# An antibody Fv against an Acinetobacter Cro/CI family regulator

The binder covers a patch of helices and an adjoining loop on its target, a Cro/CI family transcriptional regulator from Acinetobacter. The helices present aromatic and charged side chains, while the loop offers asparagine, glycine and lysines.

Target sequence: MSTSQIDEVVSYFGSQRKTATALDITQPTVNHMVSTGQVSVKSALIIQKRTNGKFKALDLCPELKNYFTELTVA

Starting binder: VH: QVQLVQSGAEVKKPGASVKVSCKGSGYTFTPHDIHWVRQAPGQRLEWIGEINGKVIIIKYNQKFKGRVTLTVDISASTAYMELSSLRSEDTAVYYCARMNYYGSPRLDIWGQGTLVTVSS VL: DVVMTQSPLSLPVTPGEPASISCRSSQSVVSSSGSNFLNWYLQKPGQSPQLLIYGVSNRASGVPDRFSGSGSGTDFTLKISRVEAEDVGVYYCMQDRFYPYTFGQGTKVEIK

Folding the sequences together gives this model.
């Protein structure tokens, strides 16, 4: 398994292409995230918002935990 | 307080359809998914599917292949499950439940259940 | 489909005694990020299921601390430290990592 939830996000939407469409981002961006396991802050926030919180930005982009621990409270 | 209130019991003949409603109160519909789960007499709980009203994602248990349709009416805060081509083995109590994603995901609020009886 | 297997399926207990319910999944229900997708529900006689434990070990609001959950990967346990009369019903484990979401067979807890 990768170190991020991006594979699960792609599975949720059904394919990389469907993920790109649903998130309003390019398929090369989705492919980059899948191949590297790295999800940018911007992409992590888009995914969290578009999935109604099913996937958490702090899980997708672990580096956020260092700066925004209070953002997930409440 | 948060509640899900379902429509009343139904008696159906094989081949018919049933549409069960699930009305939410005490929260906005868009932060949460609605899931449908059924329980035949004496049997385990069985997940039917989910609908996410925010991104219009619908997921179905493949077991119901083409027989189930999930919809939402956001202005009425109501979710619907329609099951077609009913068979006697579809006799069950049908529940709607809210998936809460704040923290670890869980079905934290359940409707009271709707008994659907299919008799030949 | 992920198969969830509970044991025992029937658990008669004396009030005040502990109870323990096992749940095994046919695949790991812990995500690559470490998130836990294992929940426990109690269905009291004549009622809807109610959430008891989520994310393996988190008690739902209003659930007494005599209930605790533990486990990892594919093996999970629900414990009741001192069973009370209101604890009777059927306990289900549930995984929500992989579609379709699946429940265990249930463990019927009864007072003897």
């Amino acid at each position: 398994m990768s170190t991020s939830q991006i594979d699960e996000v792609v599975s949720y939407f059904g394919s990389q292409r469907k993920t790109a469409t649903a998130l309003d981002i390019t398929q090369p961006t989705v492919n980059h995230m899948v191949s590297t396991g790295q999800v940018s802050v911007k992409s992590a926030l888009i995914i969290q918002k578009r999935t109604n919180g099913k996937f958490k930005a702090l899980d997708l982009c672990p580096e956020l935990k260092n700066y925004f621990t209070e953002l997930t409270v409440a | 307080q948060v509640q899900l209130v379902q429509s009343g019991a139904e008696v159906k003949k094989p081949g018919a359809s049933v549409k069960v409603s699930c009305k939410g109160s005490g929260y906005t519909f868009t932060p949460h998914d609605i899931h449908w789960v059924r329980q035949a007499p004496g049997q385990r709980l069985e997940w039917i599917g989910e609908i996410n009203g925010k991104v219009i994602i619908i997921k179905y248990n493949q077991k119901f292949k083409g027989r189930v349709t999930l919809t939402v009416d956001i202005s009425a805060s109501t979710a619907y499950m329609e099951l077609s081509s009913l068979r006697s083995e579809d006799t069950a109590v049908y529940y709607c439940a809210r998936m809460n994603y704040y923290g670890s995901p869980r079905l934290d609020i359940w409707g009271q259940g709707t008994l659907v009886t299919v008799s030949s | 489909d992920v198969v969830m297997t509970q044991s025992p399926l029937s658990l008669p207990v004396t009030p005040g005694e502990p109870a323990s319910i096992s749940c095994r999944s046919s695949q790991s229900v812990v995500s690559s990020s470490g998130s836990n997708f294992l929940n426990w529900y109690l269905q009291k006689p004549g009622q809807s299921p109610q959430l008891l434990i989520y994310g393996v070990s988190n008690r739902a609001s209003g659930v007494p601390d005599r209930f605790s959950g533990s486990g990892s990967g594919t093996d999970f346990t629900l414990k009741i430290s001192r069973v009370e009369a209101e604890d009777v019903g059927v306990y289900y484990c549930m995984q929500d990592r992989f579609y379709p979401y699946t429940f265990g067979q249930g463990t019927k807890v009864e007072i003897k």

HC and LC denote the binder's heavy and light chains, each numbered sequentially. All structures and binding effects described here are predicted by computation, and none is measured.

## HC loops facing target Asn52, Tyr12 and Lys54

Round 1. With HC p.His32Tyr, does the binder become less sticky toward the target?

Result: No, it is predicted to become stickier, and the change is kept. Either ring only grazes target Asn52. HC Pro31 now rests against that residue, while HC Asn52 loses its hydrogen bond to target Tyr12 and HC Lys54 lets go of target Lys49 and Asn52. These shifts do not readily explain the gain.

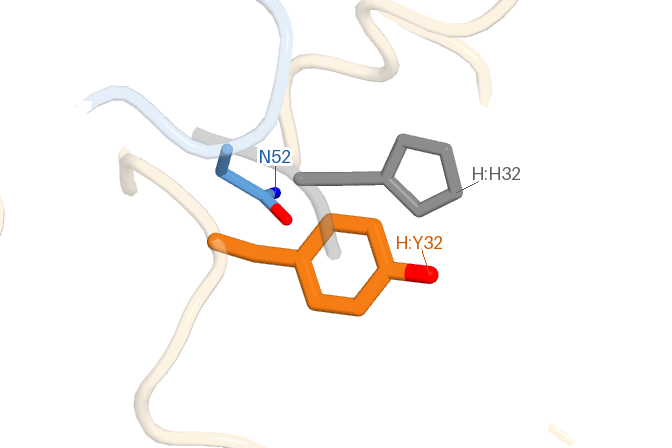
HC p.His32Tyr beside target Asn52, with the old side chain gray, the new one orange and the target blue. Each close-up shows one of several predicted models, with close polar atoms joined by dashes; the text counts only contacts that most of the models share.

Round 2. Is HC p.Glu50Gly an improvement or a regression over the best design so far?

Result: A large regression in predicted binding. HC Glu50 only brushes target Tyr12, yet the glycine variant cannot be placed reliably on the target. The glutamate may support the surrounding binder loops.

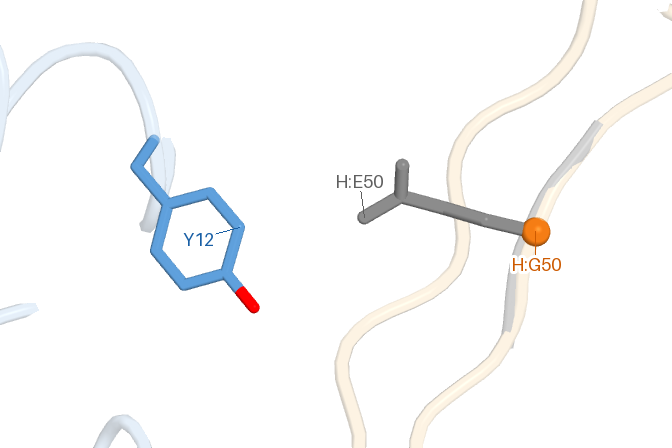
HC p.Glu50Gly near target Tyr12, overlaid on the earlier design's pose.

Round 3. Is it true that HC p.Tyr101Trp binds more poorly than the best design so far?

Result: Yes, predicted binding is far poorer. HC Tyr101 lies against target Gly53 and Lys54, hydrogen-bonds to that lysine, and bonds through its backbone to target Lys56. Tryptophan leaves the binding arrangement uncertain, perhaps because its larger ring fits this loop badly.

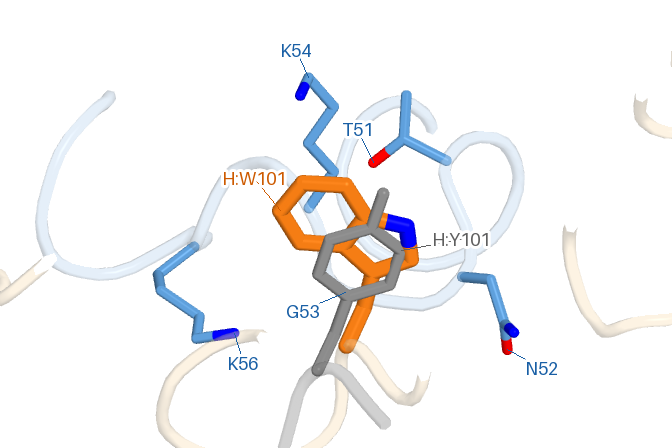
HC p.Tyr101Trp with target Thr51, Asn52, Gly53, Lys54 and Lys56.

Round 4. How does HC p.Glu50Phe alter recognition of the target?

Result: Modelled recognition worsens sharply. Phenylalanine presses against target Tyr12, which glutamate hardly reaches, so contact alone does not explain the loss. Since glycine also fares badly, the position may need glutamate's charge or polarity.

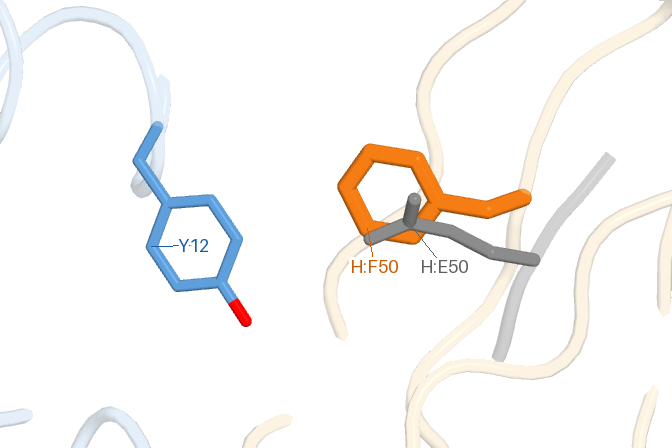
HC p.Glu50Phe beside target Tyr12.

## The target's lysine-bearing loop and aromatic patch

Round 5. What is the binding outcome of LC p.Tyr101Met?

Result: A large predicted reduction. LC Tyr101 hydrogen-bonds to target Lys54, and the methionine variant yields no dependable complex. Losing the hydroxyl, or the ring that positions it, is a plausible cause.

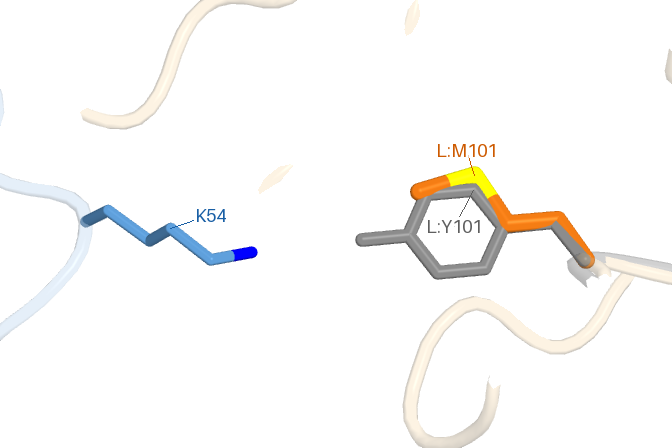
LC p.Tyr101Met near target Lys54, overlaid on the earlier design's pose.

Round 6. For binding, is HC p.Ile57Val a step forward or back?

Result: A predicted step forward, and it joins HC Tyr32 in the best design so far. Both side chains sit against target Tyr12 and Phe13. Valine is one carbon smaller and may fit this aromatic patch more comfortably, though the unchanged contacts cannot confirm that.

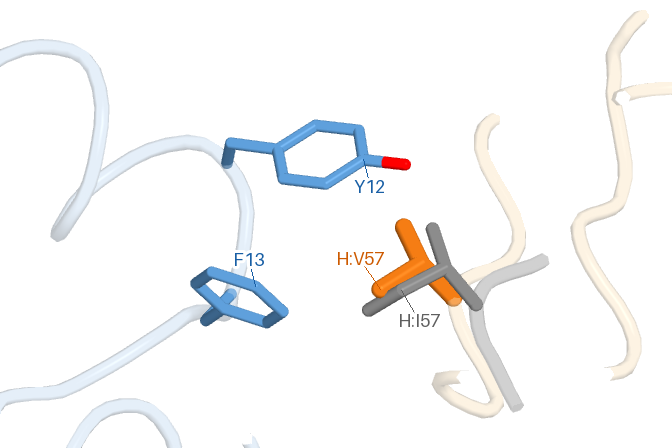
HC p.Ile57Val with target Tyr12 and Phe13.

Round 7. Does HC p.Tyr101Leu bind more poorly than the best design so far?

Result: Yes, it is expected to bind far more poorly. Tyrosine's contacts with target Gly53, Lys54 and Lys56 give way to an uncertain placement. Leucine is hydrophobic but lacks the flat ring and hydroxyl that seem to suit this loop.

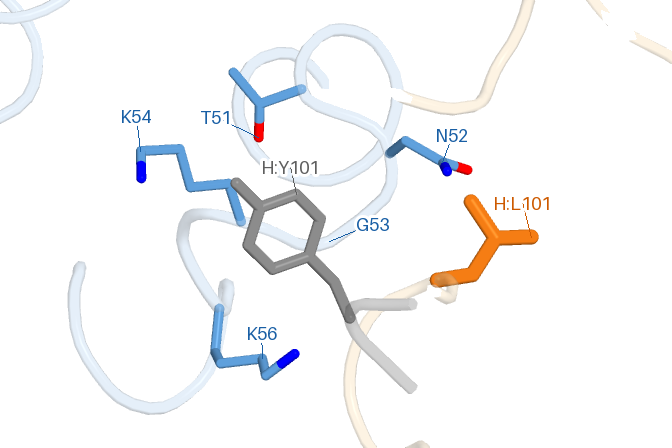
HC p.Tyr101Leu overlaid on the earlier pose, with target Thr51, Asn52, Gly53, Lys54 and Lys56.

Round 8. What does HC p.Lys59Met do to recognition?

Result: Predicted recognition becomes much worse. HC Lys59 lies along target Tyr12 and hydrogen-bonds to the backbone of target Ser11 and Tyr12. With methionine, no trustworthy pose emerges. Its similar reach suggests that the missing amino group matters.

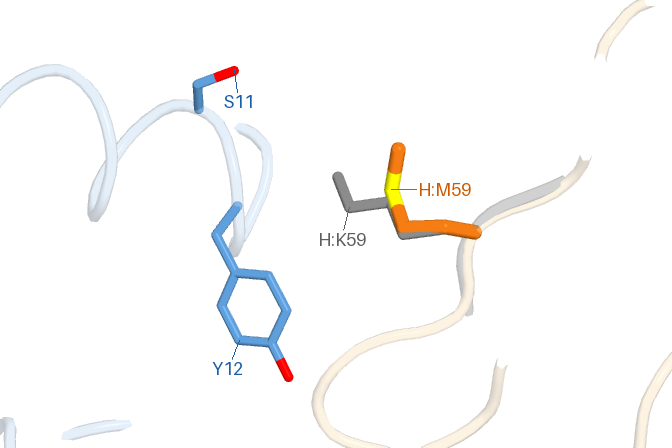
HC p.Lys59Met overlaid on the earlier pose, with target Ser11 and Tyr12.

## CDR-H1 beside target Asn52

Round 9. What is the effect of HC p.Pro31Asp on binding?

Result: A predicted improvement, carried forward with HC Tyr32 and Val57. Proline rests on target Asn52 and bonds to it through the backbone, whereas aspartate scarcely meets it. Instead, HC Asp33 and the backbone of HC Thr30 hydrogen-bond to that asparagine, and HC Asn52 bonds to the backbone of target Arg50.

Meanwhile, HC Val55 leaves target Phe13, and hydrogen bonds from HC Tyr101 to target Lys54 and from LC Ser33 to target Asp59 disappear. Removing the rigid proline may let the loop settle into a better overall arrangement.

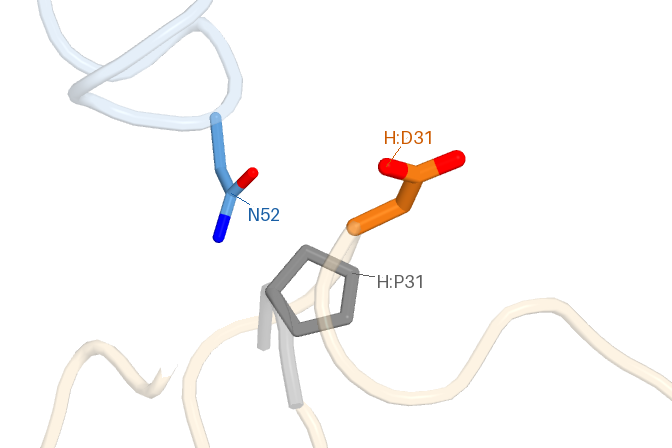
HC p.Pro31Asp beside target Asn52.

Round 10. Is the reversal HC p.Tyr32His an improvement or a regression?

Result: Neither; computed binding is on par, and tyrosine stays. Both residues skim target Asn52, although HC Val55 loses contact with target Ala22. Tyrosine's earlier advantage apparently depends on the surrounding sequence.

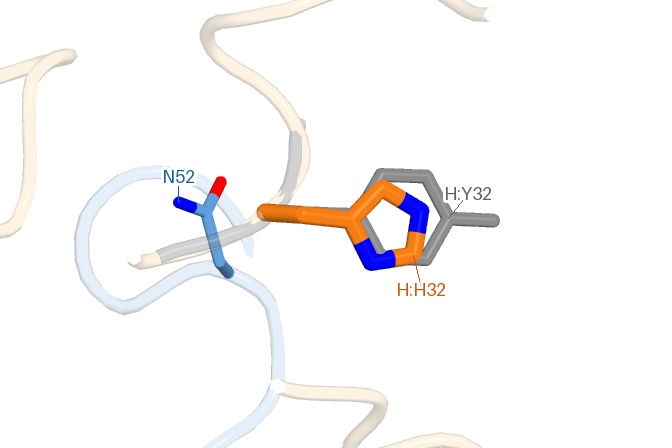
HC p.Tyr32His beside target Asn52.

## CDR-H3, CDR-L3 and CDR-H1 around the target loop

Round 11. Is it true that HC p.Tyr102Lys weakens binding?

Result: No, predicted binding is comparable, and the change is not kept. HC Tyr102 touches target Val73 in the starting design, but by now neither it nor lysine holds a lasting contact, which probably explains the tolerance.

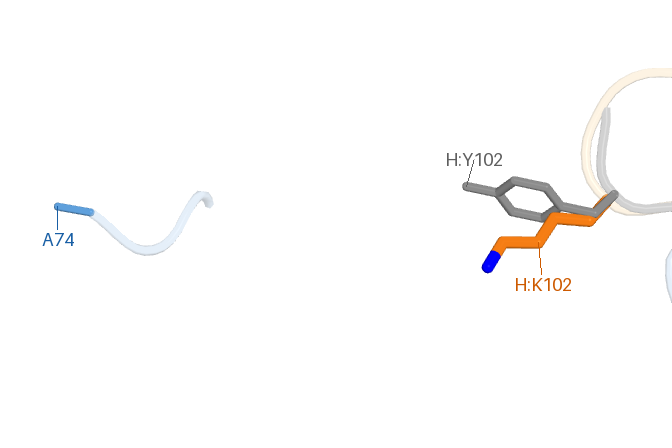
HC p.Tyr102Lys with target Ala74.

Round 12. How does LC p.Tyr99Arg alter recognition?

Result: Modelled recognition worsens greatly. Tyrosine hydrogen-bonds to target Lys54, whereas arginine brings a positive charge close to that lysine. LC Tyr101 also loses its bond to it, and HC Tyr101 no longer rests on target Asn52. Charge repulsion probably unsettles this region.

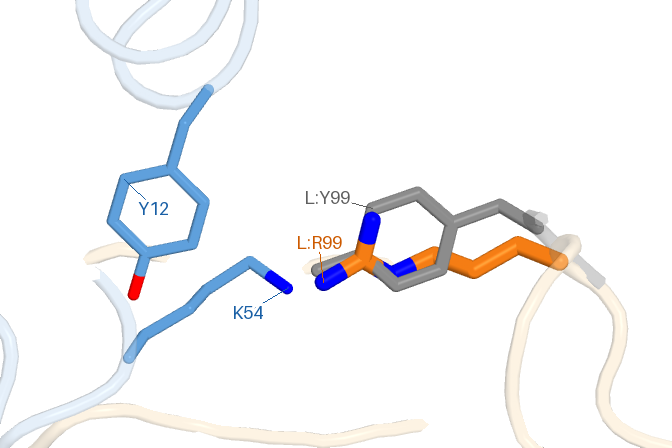
LC p.Tyr99Arg with target Tyr12 and Lys54.

Round 13. What is the binding outcome of HC p.Asp33Asn?

Result: A steep predicted reduction. Both residues hydrogen-bond to target Asn52. HC Tyr101 trades its packing on that asparagine for a backbone-to-backbone bond, HC Tyr102 settles against target Gln48 and Gly53, and HC Gly103 loses its backbone bond to target Lys56. These exchanges do not clearly explain so large a drop; the negative charge may matter near this lysine-rich loop.

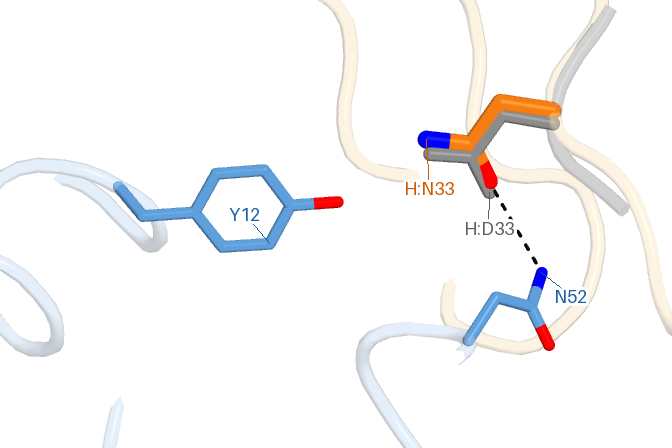
HC p.Asp33Asn with target Tyr12 and Asn52.

Round 14. Does HC p.Gly103Gln improve on the best design so far or fall behind it?

Result: Neither; predicted binding is about level, and glycine stays. Its backbone hydrogen bond to target Lys56 becomes a glancing contact with glutamine, suggesting that this bond is dispensable.

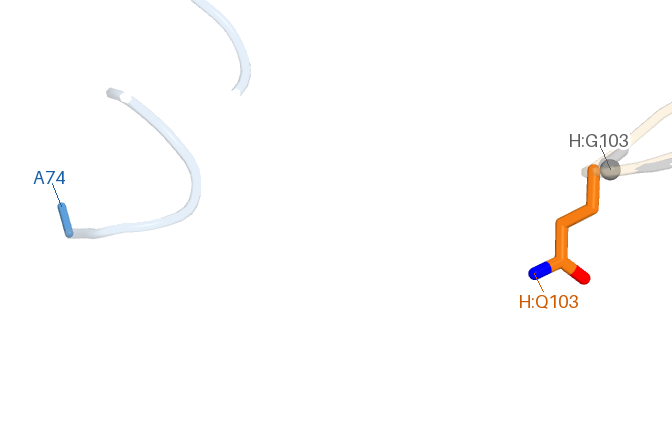
HC p.Gly103Gln with target Ala74.

Round 15. Does HC p.Tyr101Gln bind more poorly than the best design so far?

Result: Yes, computed binding is far weaker. Tyrosine here covers target Asn52, Gly53 and Lys54 and keeps its backbone bond to target Lys56. The glutamine variant has no reliable placement. With tryptophan and leucine also faring badly, tyrosine's particular shape seems to matter beyond bulk, hydrophobicity or polarity alone.

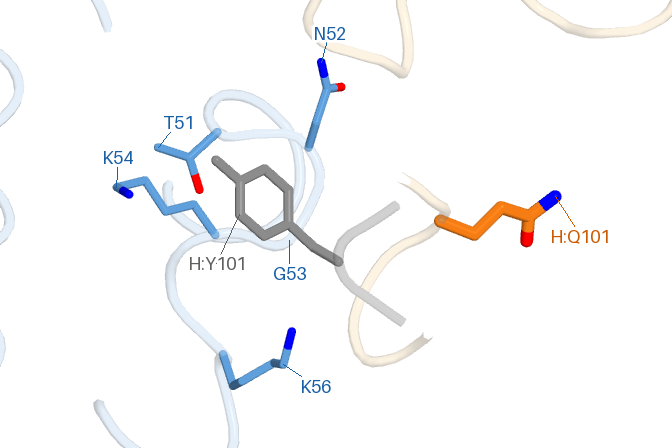
HC p.Tyr101Gln overlaid on the earlier pose, with target Thr51, Asn52, Gly53, Lys54 and Lys56.

## The whole interface

The best design overall comes from round 9 and carries HC p.Pro31Asp + p.His32Tyr + p.Ile57Val. It is predicted to bind far better than the start, and its interface is modelled with confidence.

Final binder: VH: QVQLVQSGAEVKKPGASVKVSCKGSGYTFTDYDIHWVRQAPGQRLEWIGEINGKVIVIKYNQKFKGRVTLTVDISASTAYMELSSLRSEDTAVYYCARMNYYGSPRLDIWGQGTLVTVSS VL: DVVMTQSPLSLPVTPGEPASISCRSSQSVVSSSGSNFLNWYLQKPGQSPQLLIYGVSNRASGVPDRFSGSGSGTDFTLKISRVEAEDVGVYYCMQDRFYPYTFGQGTKVEIK

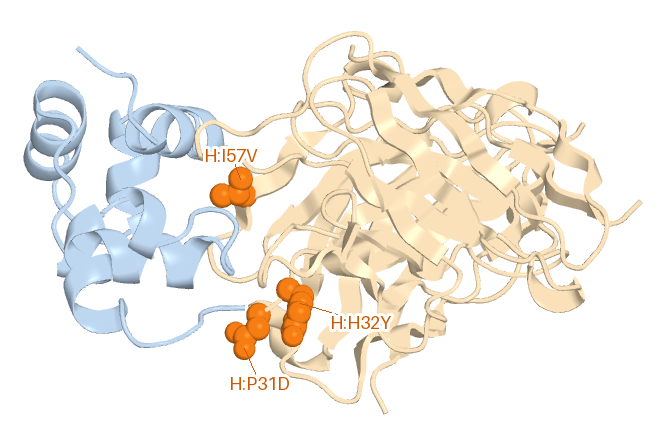
The final complex, with the target pale blue, the binder pale orange and side chains that differ from the start as orange spheres.

At the target loop, the predictions favor tyrosine at HC position 101, lying across target Asn52, Gly53 and Lys54, with LC Tyr99 and Tyr101 hydrogen-bonding to that lysine. Near target Asn52, they favor a negatively charged HC Asp33, and aspartate over proline at HC position 31.

At target Tyr12 and Phe13, they favor a compact hydrophobic HC Val57, with HC Lys59 bonding to the target backbone and HC Glu50 retained despite its slight contact. LC Arg97 forms a salt bridge with target Glu8, and HC Lys54 and Val55 rest against target Arg50, though no round tests these positions.

HC positions 32, 102 and 103 tolerate the alternatives tried in the final design. The predictions argue against replacing the tyrosines that meet target Lys54, placing a positive charge beside that lysine, or removing the charge of HC Asp33, Glu50 or Lys59.